Mutating a minibinder against ribosomal protein eS24

A leucine on a loop of the target stood out at this site, with several side chains of the starting binder gathered around it. The target was small ribosomal subunit protein eS24 from a TACK group archaeon, possibly just one domain of it, and the minibinder was 89 residues long. All structures and effects here came from comparing computer predictions, and nothing was measured.

Target sequence: MNILSMEKRENKLLNRVEVIARVGFPGGTPKRAEIREEISKRLGKPVDLVFIRKIITEYGKREALVTATVYNRKEDALKFEPAHIIKRNEKGKEESK

Starting binder: QSERERYKEAFKALLEKIANFLEENGEKGEEEALKSFTNYLEDMAENIKDEELRRKLLNDFLDLLEEFREKIPPRVFKKIIEIIKKNFQ

The predicted pose of the binder on its target:
């Protein structure tokens, strides 16, 4: 898969970047973890600081609209990112107990 | 810790960041602080589907904001009230 477009908005108060990306996938719908890795690569940020919020697939186009937040520090992520988003992104990363 | 208490803690931390940010940047920082606050609160409200929780948080946030009345410039304070009500009412 590849990123077709990316809009970024810096939030200096919360020390994070708010991302809206359109991604293309010629195969099946990509997993959250795959999108997370691709955004991490594009922004040059550790994957642990990237939080996928929404993945909205466009029927028939093999594209998705993805919203995400990317923090500069983990302490800010733990403080300001919603708990359900943190947990959702941990599940995509969870190896075992 | 309940979901409600986690949201309250995040909101209090946000107000602390606003107060500190404005202390450091003065009036020049007000537009950026309010833009960032608005974006954060809109995002939070969108992620809360439980209407009863949203109603409780509206009151919680206004109560927490009152604790910051002396630390936040009145113009910013008034706009924060408007933003809370717009998103949680």
């Amino acid at each position: 898969m590849n990123i077709l477009s990316m809009e970024k908005r810096e939030n200096k108060l919360l020390n994070r970047v708010e991302v809206i990306a359109r991604v293309g996938f010629p195969g099946g719908t990509p997993k959250r973890a795959e999108i997370r890795e691709e955004i991490s690569k594009r922004l040059g940020k550790p994957v642990d600081l990237v939080f996928i919020r929404k993945i909205i697939t466009e029927y028939g186009k093999r594209e998705a609209l993805v919203t995400a937040t990317v923090y500069n520090r983990k302490e800010d992520a733990l403080k300001f990112e919603p708990a359900h988003i943190i947990k959702r992104n941990e599940k995509g990363k969870e190896e075992s107990k | 810790q309940s979901e409600r208490e986690r949201y309250k803690e995040a909101f209090k931390a946000l107000l602390e960041k606003i107060a500190n940010f404005l202390e450091e940047n003065g009036e020049k920082g007000e537009e950026e602080a309010l833009k960032s606050f608005t974006n954060y609160l809109e995002d939070m409200a969108e992620n809360i589907k439980d209407e009863e929780l949203r109603r409780k948080l509206l009151n919680d946030f206004l109560d927490l904001l009152e604790e910051f009345r002396e630390k936040i410039p009145p113009r910013v304070f008034k706009k924060i009230i408007e933003i809370i009500k717009k998103n949680f009412q």

That leucine was the target's Leu13. The binder's first two helices lay across it, a nearby stretch running from Leu78 to His84, and strands bearing Arg9, Arg16 and Arg53. Each design was made from, and compared with, the best one so far, called the parent sequence. Mutations always refer to the binder.

1. Lys17His changed a helix 1 lysine that had rested against the target's Leu13 and Phe80 and formed a salt bridge with its Asp76. The model indicated greatly improved binding. Histidine gave up the salt bridge but hydrogen bonded to the backbone of Leu13 and stayed against Phe80, which the binder's Leu14 now reached too. A shorter polar group anchored to the loop probably suited this spot better than a long, flexible cation. This became the parent sequence.

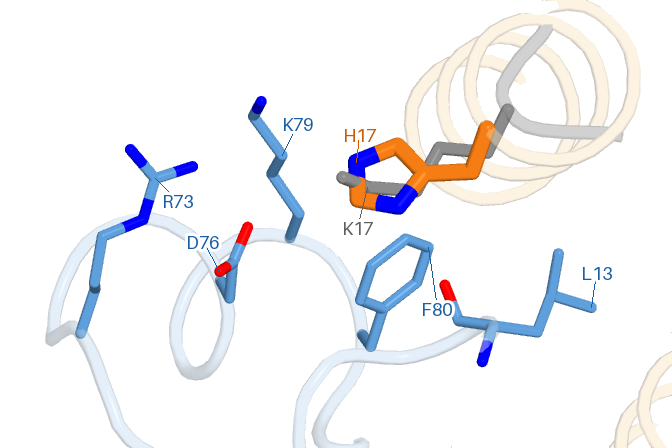
Lys17His near the target's Leu13, Asp76 and Phe80, with the old side chain gray, the new one orange and target residues blue. Here and below, any dashes link polar atoms that lie close in one sampled model; the discussion ignores those that don't recur across predictions.

2. His17Trp replaced that histidine, which had bonded to the target's Leu13 backbone and leaned on Phe80. The mutation made the binder far less sticky in the prediction. No reliable bound arrangement emerged, so new contacts could not be read. The larger indole may not have fitted between Leu13 and Phe80. His17 stayed.

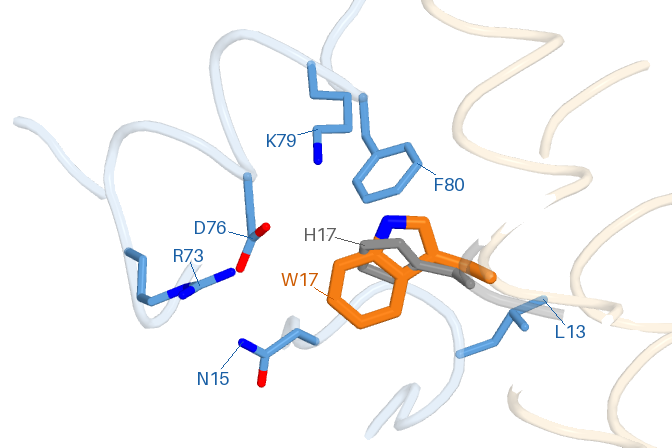
His17Trp with the target's Leu13, Asp76, Lys79 and Phe80.

3. Ala10Gly+Ala13Tyr+Leu14Gln+Asn47Gln altered both helices. On helix 1, Ala10 had grazed the target's Lys79 and Phe80, Ala13 had sat against both, and Leu14 had touched Phe80; on helix 2, Asn47 had met the target's His84. The predicted interface was much worse than that of the parent sequence. The model could not place the binder with confidence. Added bulk, a lost hydrophobic side chain and a helix-loosening glycine were all plausible causes, but none could be singled out. The set was dropped.

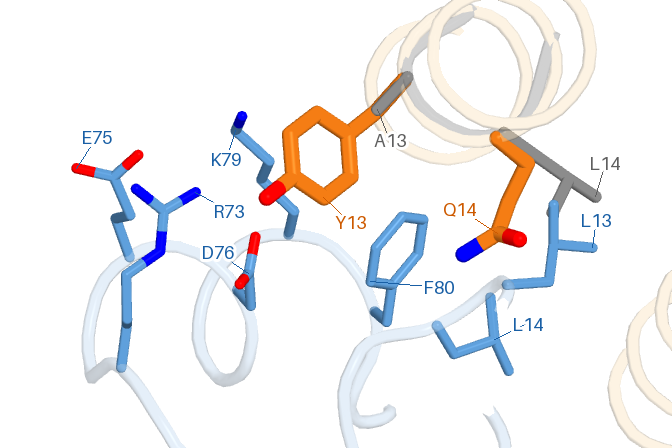
Ala13Tyr and Leu14Gln, laid onto the earlier design's pose, near the target's Leu13, Lys79 and Phe80.

4. Arg6Ile removed an arginine early in helix 1 that had hydrogen bonded to the backbone of the target's Leu78 and Glu81 and lain against Ala83. It was likely very detrimental to binding. Isoleucine made no lasting contact with the target. A short hydrocarbon side chain cannot donate hydrogen bonds to backbone carbonyls, which probably explained the loss. Arg6 was retained.

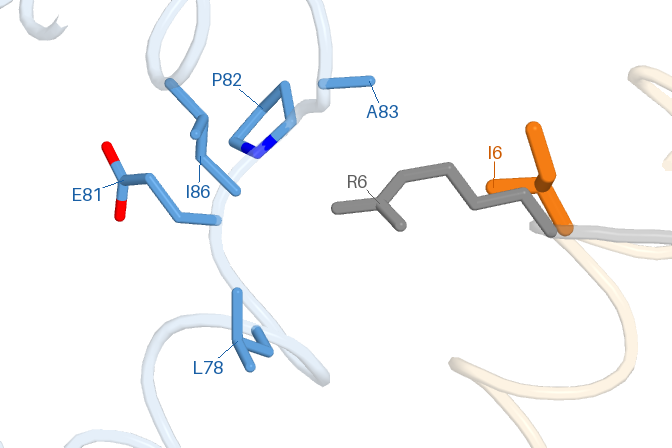
Arg6Ile beside the target's Leu78, Glu81 and Ala83.

5. His17Asn+Ile18Val changed neighbors on helix 1. His17 had bonded to the target's Leu13 backbone and touched Phe80, while Ile18 had pressed on Leu13. With this pair, the binder was predicted to hold the target more firmly. Asparagine kept the backbone bond and now nestled against Leu13 in place of Phe80, and valine still touched Leu13. Smaller side chains may have let the loop settle more comfortably, though neither mutation was tried alone. Both were carried forward.

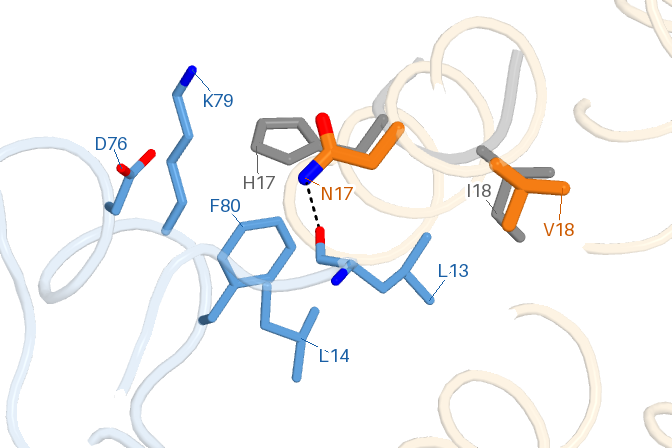
His17Asn and Ile18Val with the target's Leu13, Leu14 and Phe80.

6. Arg6Lys+Ala33Gly swapped the arginine bonded to the target's Leu78 and Glu81 backbone, along with a helix 2 alanine that had only brushed Leu13. Modelled binding was severely impaired. Lysine made neither hydrogen bond and scarcely reached Ala83, while glycine remained at the fringe of Leu13. Together with Arg6Ile, this suggested that the site needed arginine's forked guanidinium group and that positive charge was not enough, although the glycine could also have weakened its helix. Neither was kept.

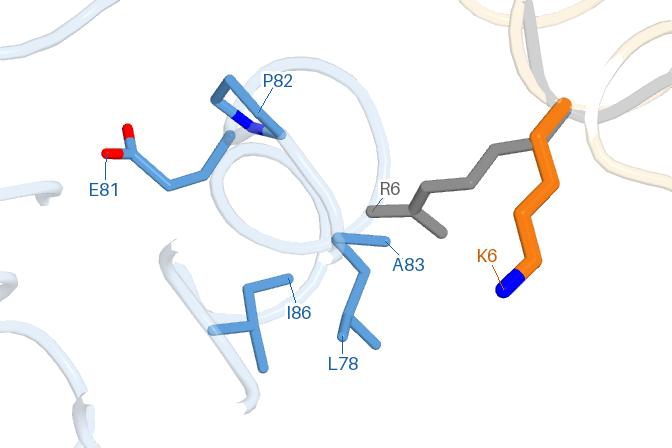
Arg6Lys near the target's Leu78, Glu81 and Ala83.

7. Asn47Glu put an acid on helix 2, where asparagine had made only glancing contact with the target's His84 in this parent sequence. The binder came out less sticky in the model. Glutamate actually lay more fully against the target, touching Pro82 and His84, so the contacts did not explain the decline. One possibility was the cost of partly shielding a charge from water without a salt bridge in return. Asn47 remained.

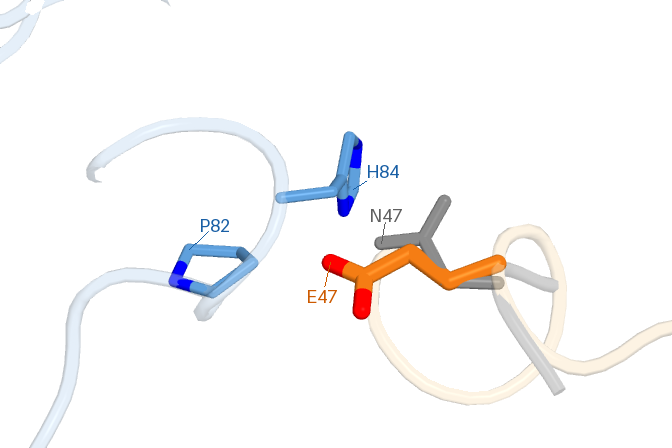
Asn47Glu next to the target's Pro82 and His84.

8. Ala10Leu enlarged a helix 1 residue that had just skimmed the target's Lys79 and Phe80. The computed interface fell far short of the parent sequence's. Leucine made no more contact than alanine had, and the binder's Leu14 lost touch with the target's Leu13. The extra bulk may have nudged helix 1 out of position. The mutation was discarded.

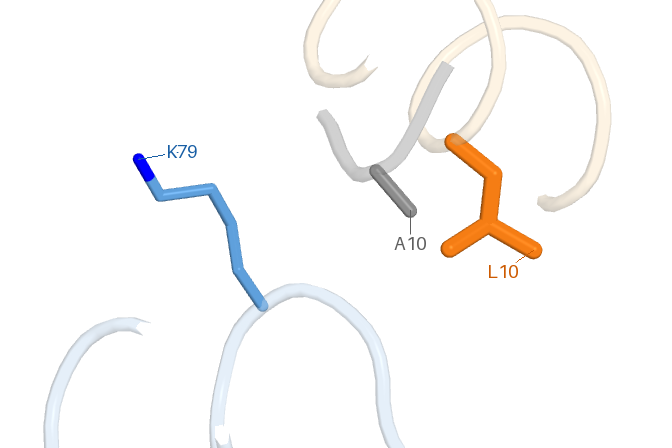
Ala10Leu beside the target's Lys79.

9. Asn39Glu changed a helix 2 residue that had made no consistent contact with the target. It was likely beneficial for binding. Glutamate formed a salt bridge with Arg9 on a target strand, though it also came close to the like-charged Glu18. The new ion pair apparently outweighed that repulsion, and this design became the parent sequence.

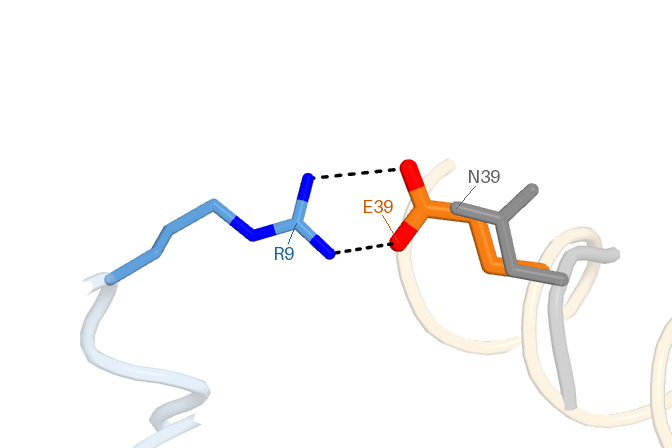
Asn39Glu with the target's Arg9.

10. Ala13Trp+Phe37Met replaced the helix 1 alanine lying against the target's Lys79 and Phe80, plus a helix 2 phenylalanine at the edge of Leu13. The modelled binder held the target much less firmly. Tryptophan touched the same residues as alanine, methionine had no stable target contact, and the binder's Leu14 came away from Phe80. The indole may have propped helix 1 off the surface, or losing Phe37 may have disturbed the binder's own packing. Both were dropped.

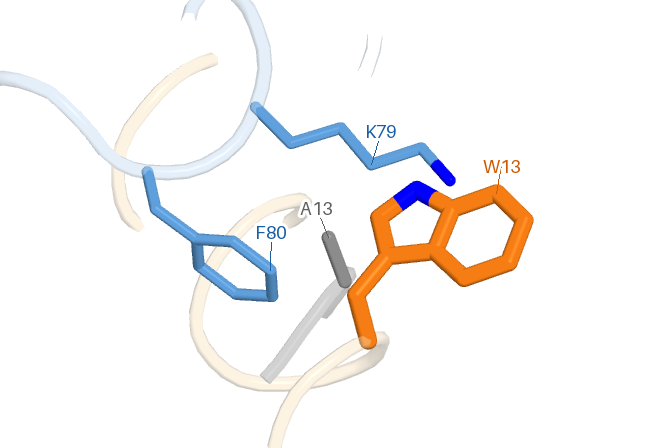
Ala13Trp against the target's Lys79 and Phe80.

11. Glu39Ala+Tyr40Arg changed adjacent helix 2 residues. Glu39 had paired with the target's Arg9, while Tyr40 had rested on its Leu14 and Phe80 and hydrogen bonded to the Phe80 backbone. The model showed heavily impaired binding. It found no trustworthy placement for the binder. Removing an acid and an aromatic ring while adding a cation near the target's arginines probably suited this surface poorly, but the two mutations could not be separated. The parent sequence stood.

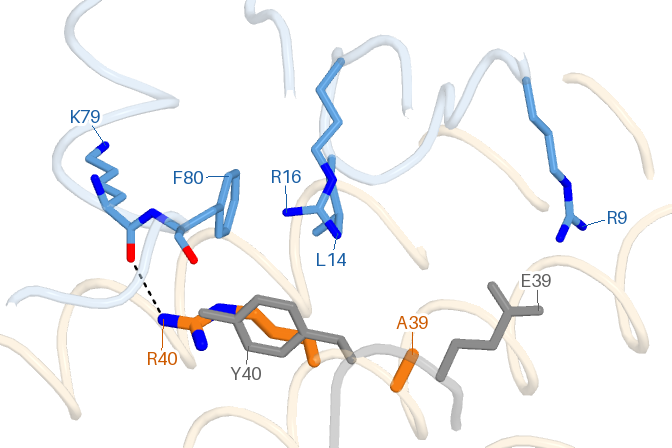
Glu39Ala and Tyr40Arg near the target's Arg9, Leu14, Arg16 and Phe80.

12. Ser36Leu+Asp43Glu+Asn47Leu+Asp50Ser ran along helix 2 into the following loop. Ser36 had hydrogen bonded to the target's Asn11 and touched Leu13, Asp43 had paired with Arg53, Asn47 had met His84, and Asp50 had made no regular contact. The set rendered the binder stickier in the prediction. Leu36 lay against Asn11 and Leu13, Glu43 bridged both Arg16 and Arg53, Leu47 rested on Pro82, and Ser50 stayed clear. Meanwhile, the binder's Leu14 left the target's Phe80, and its Phe21 left Leu13. The longer acid and added hydrophobic surface plausibly outweighed those losses, though no single mutation could take the credit. All four were carried forward.

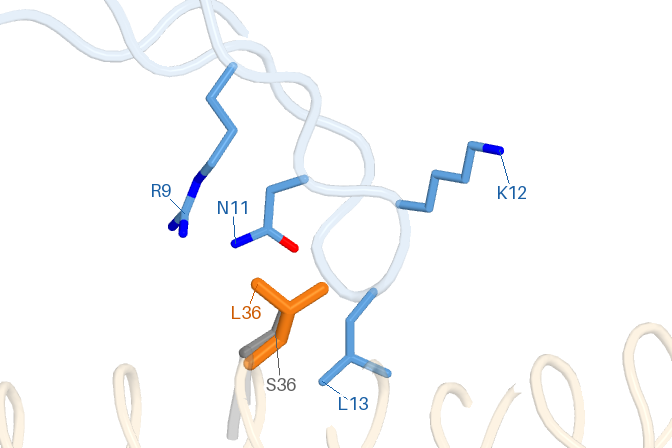
Ser36Leu with the target's Asn11, Lys12 and Leu13.

13. Lys28Glu reversed the charge of a helix 2 residue with no persistent target contact. The predicted interface was about equal to that of the parent sequence. Glutamate did not engage the target either, so the position was presumably too distant for its charge to matter. Lys28 stayed.

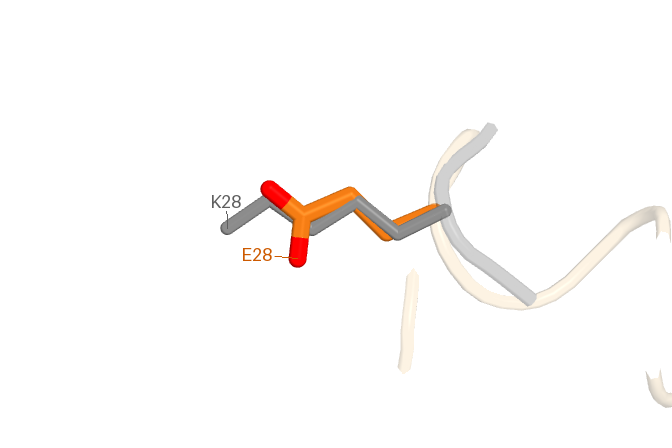
Lys28Glu, with no target residue close enough to be drawn.

14. Glu39Tyr replaced the acid that had paired with the target's Arg9 while sitting near Glu18. It was likely highly detrimental to binding. Tyrosine only brushed Arg16 and Glu18, and the salt bridge was gone. The binder's Lys35 no longer sat near the like-charged Arg9, but that relief evidently did not compensate. Since asparagine had also trailed glutamate here, negative charge seemed to be what counted. Glu39 was retained.

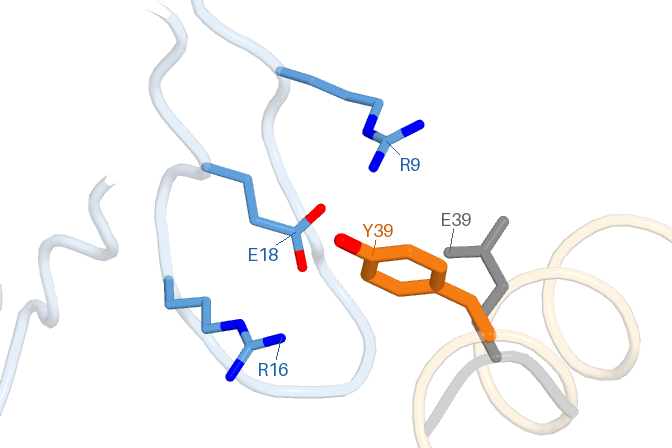
Glu39Tyr among the target's Arg9, Arg16 and Glu18.

15. Leu36Tyr enlarged the helix 2 side chain lying against the target's Asn11 and Leu13. The binder was predicted to hold the target about as firmly as before. Tyrosine kept those contacts, reached Arg9 and hydrogen bonded to the Glu10 backbone, while the binder's Ala13 and Asn17 picked up Lys79 and Phe80, respectively. However, Arg6 lost its bond to the target's Leu78, and Glu43 lost its bridge to Arg16. Gains and losses appeared to cancel, and Leu36 stayed.

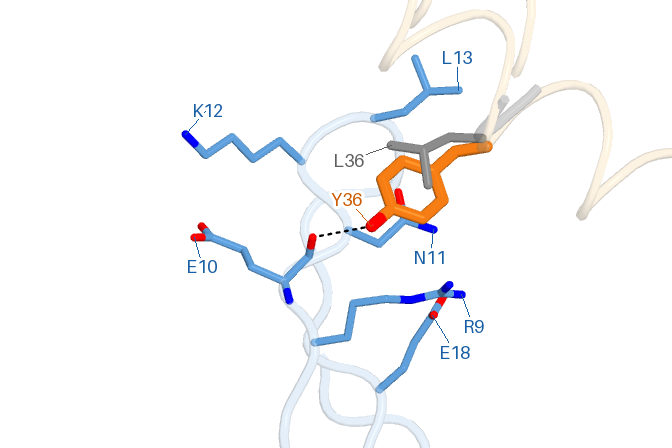
Leu36Tyr with the target's Arg9, Glu10, Asn11 and Leu13.

16. Ala10Ser added a hydroxyl to the helix 1 alanine that had lightly touched the target's Lys79 and Phe80. Modelled binding was essentially unaltered. Serine hydrogen bonded to the Lys79 backbone, and the binder's Ala13 gained contact with that lysine. Serine was presumably small enough to fit where leucine had not, but its bond may only have replaced one to water. It was not carried forward.

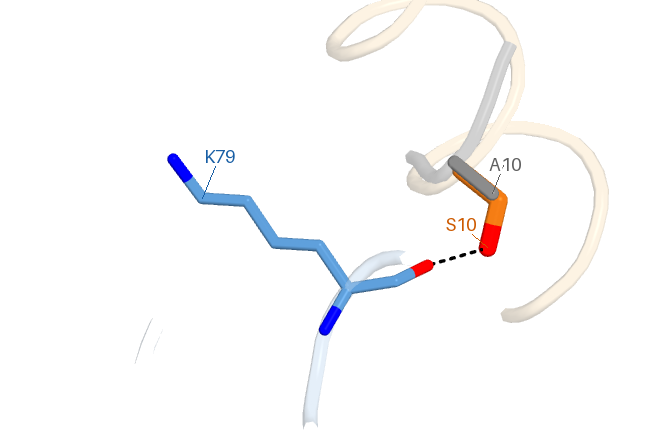
Ala10Ser beside the target's Lys79.

The best design overall was design 12, which carried Lys17Asn+Ile18Val+Ser36Leu+Asn39Glu+Asp43Glu+Asn47Leu+Asp50Ser relative to the start. Its predicted binding was far better than the starting binder's, and its interface was modelled with confidence.

Final binder: QSERERYKEAFKALLENVANFLEENGEKGEEEALKLFTEYLEEMAELIKSEELRRKLLNDFLDLLEEFREKIPPRVFKKIIEIIKKNFQ

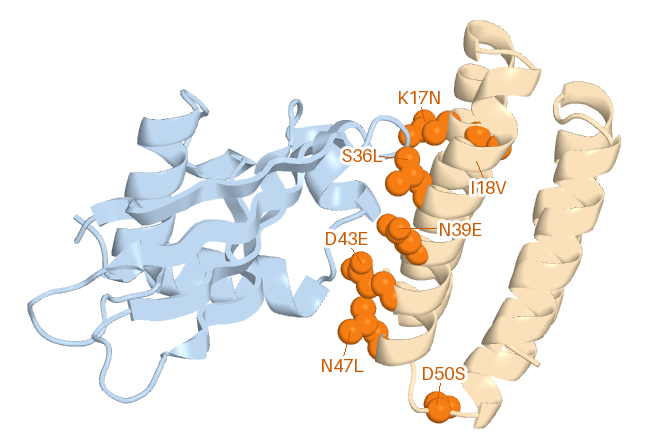
The whole final complex, with the target pale blue, the binder pale orange and side chains that differ from the start as orange spheres.

On helix 1, the predictions favored arginine at binder position 6, bonding to the backbone of the target's Leu78 and Glu81. They also favored a compact hydrogen bonding residue, asparagine or histidine, at 17 for the target's Leu13 backbone. In the best design, the binder's Leu14 and Val18 supplied hydrophobic contact around that leucine. Position 10 did best with alanine or serine, and alanine seemed safest at 13, although larger residues there were only tried alongside other mutations.

On helix 2, the predictions favored glutamate at 39 for the target's Arg9. With less direct evidence, they supported glutamate at 43 for Arg16 and Arg53, Tyr40 against the target's Leu14 and Phe80, and leucine at 47 on Pro82. Leucine and tyrosine served about equally at 36. The choices to avoid, by these models, were giving up Arg6 or Glu39, adding bulk at 10 or 17, and placing glutamate at 47.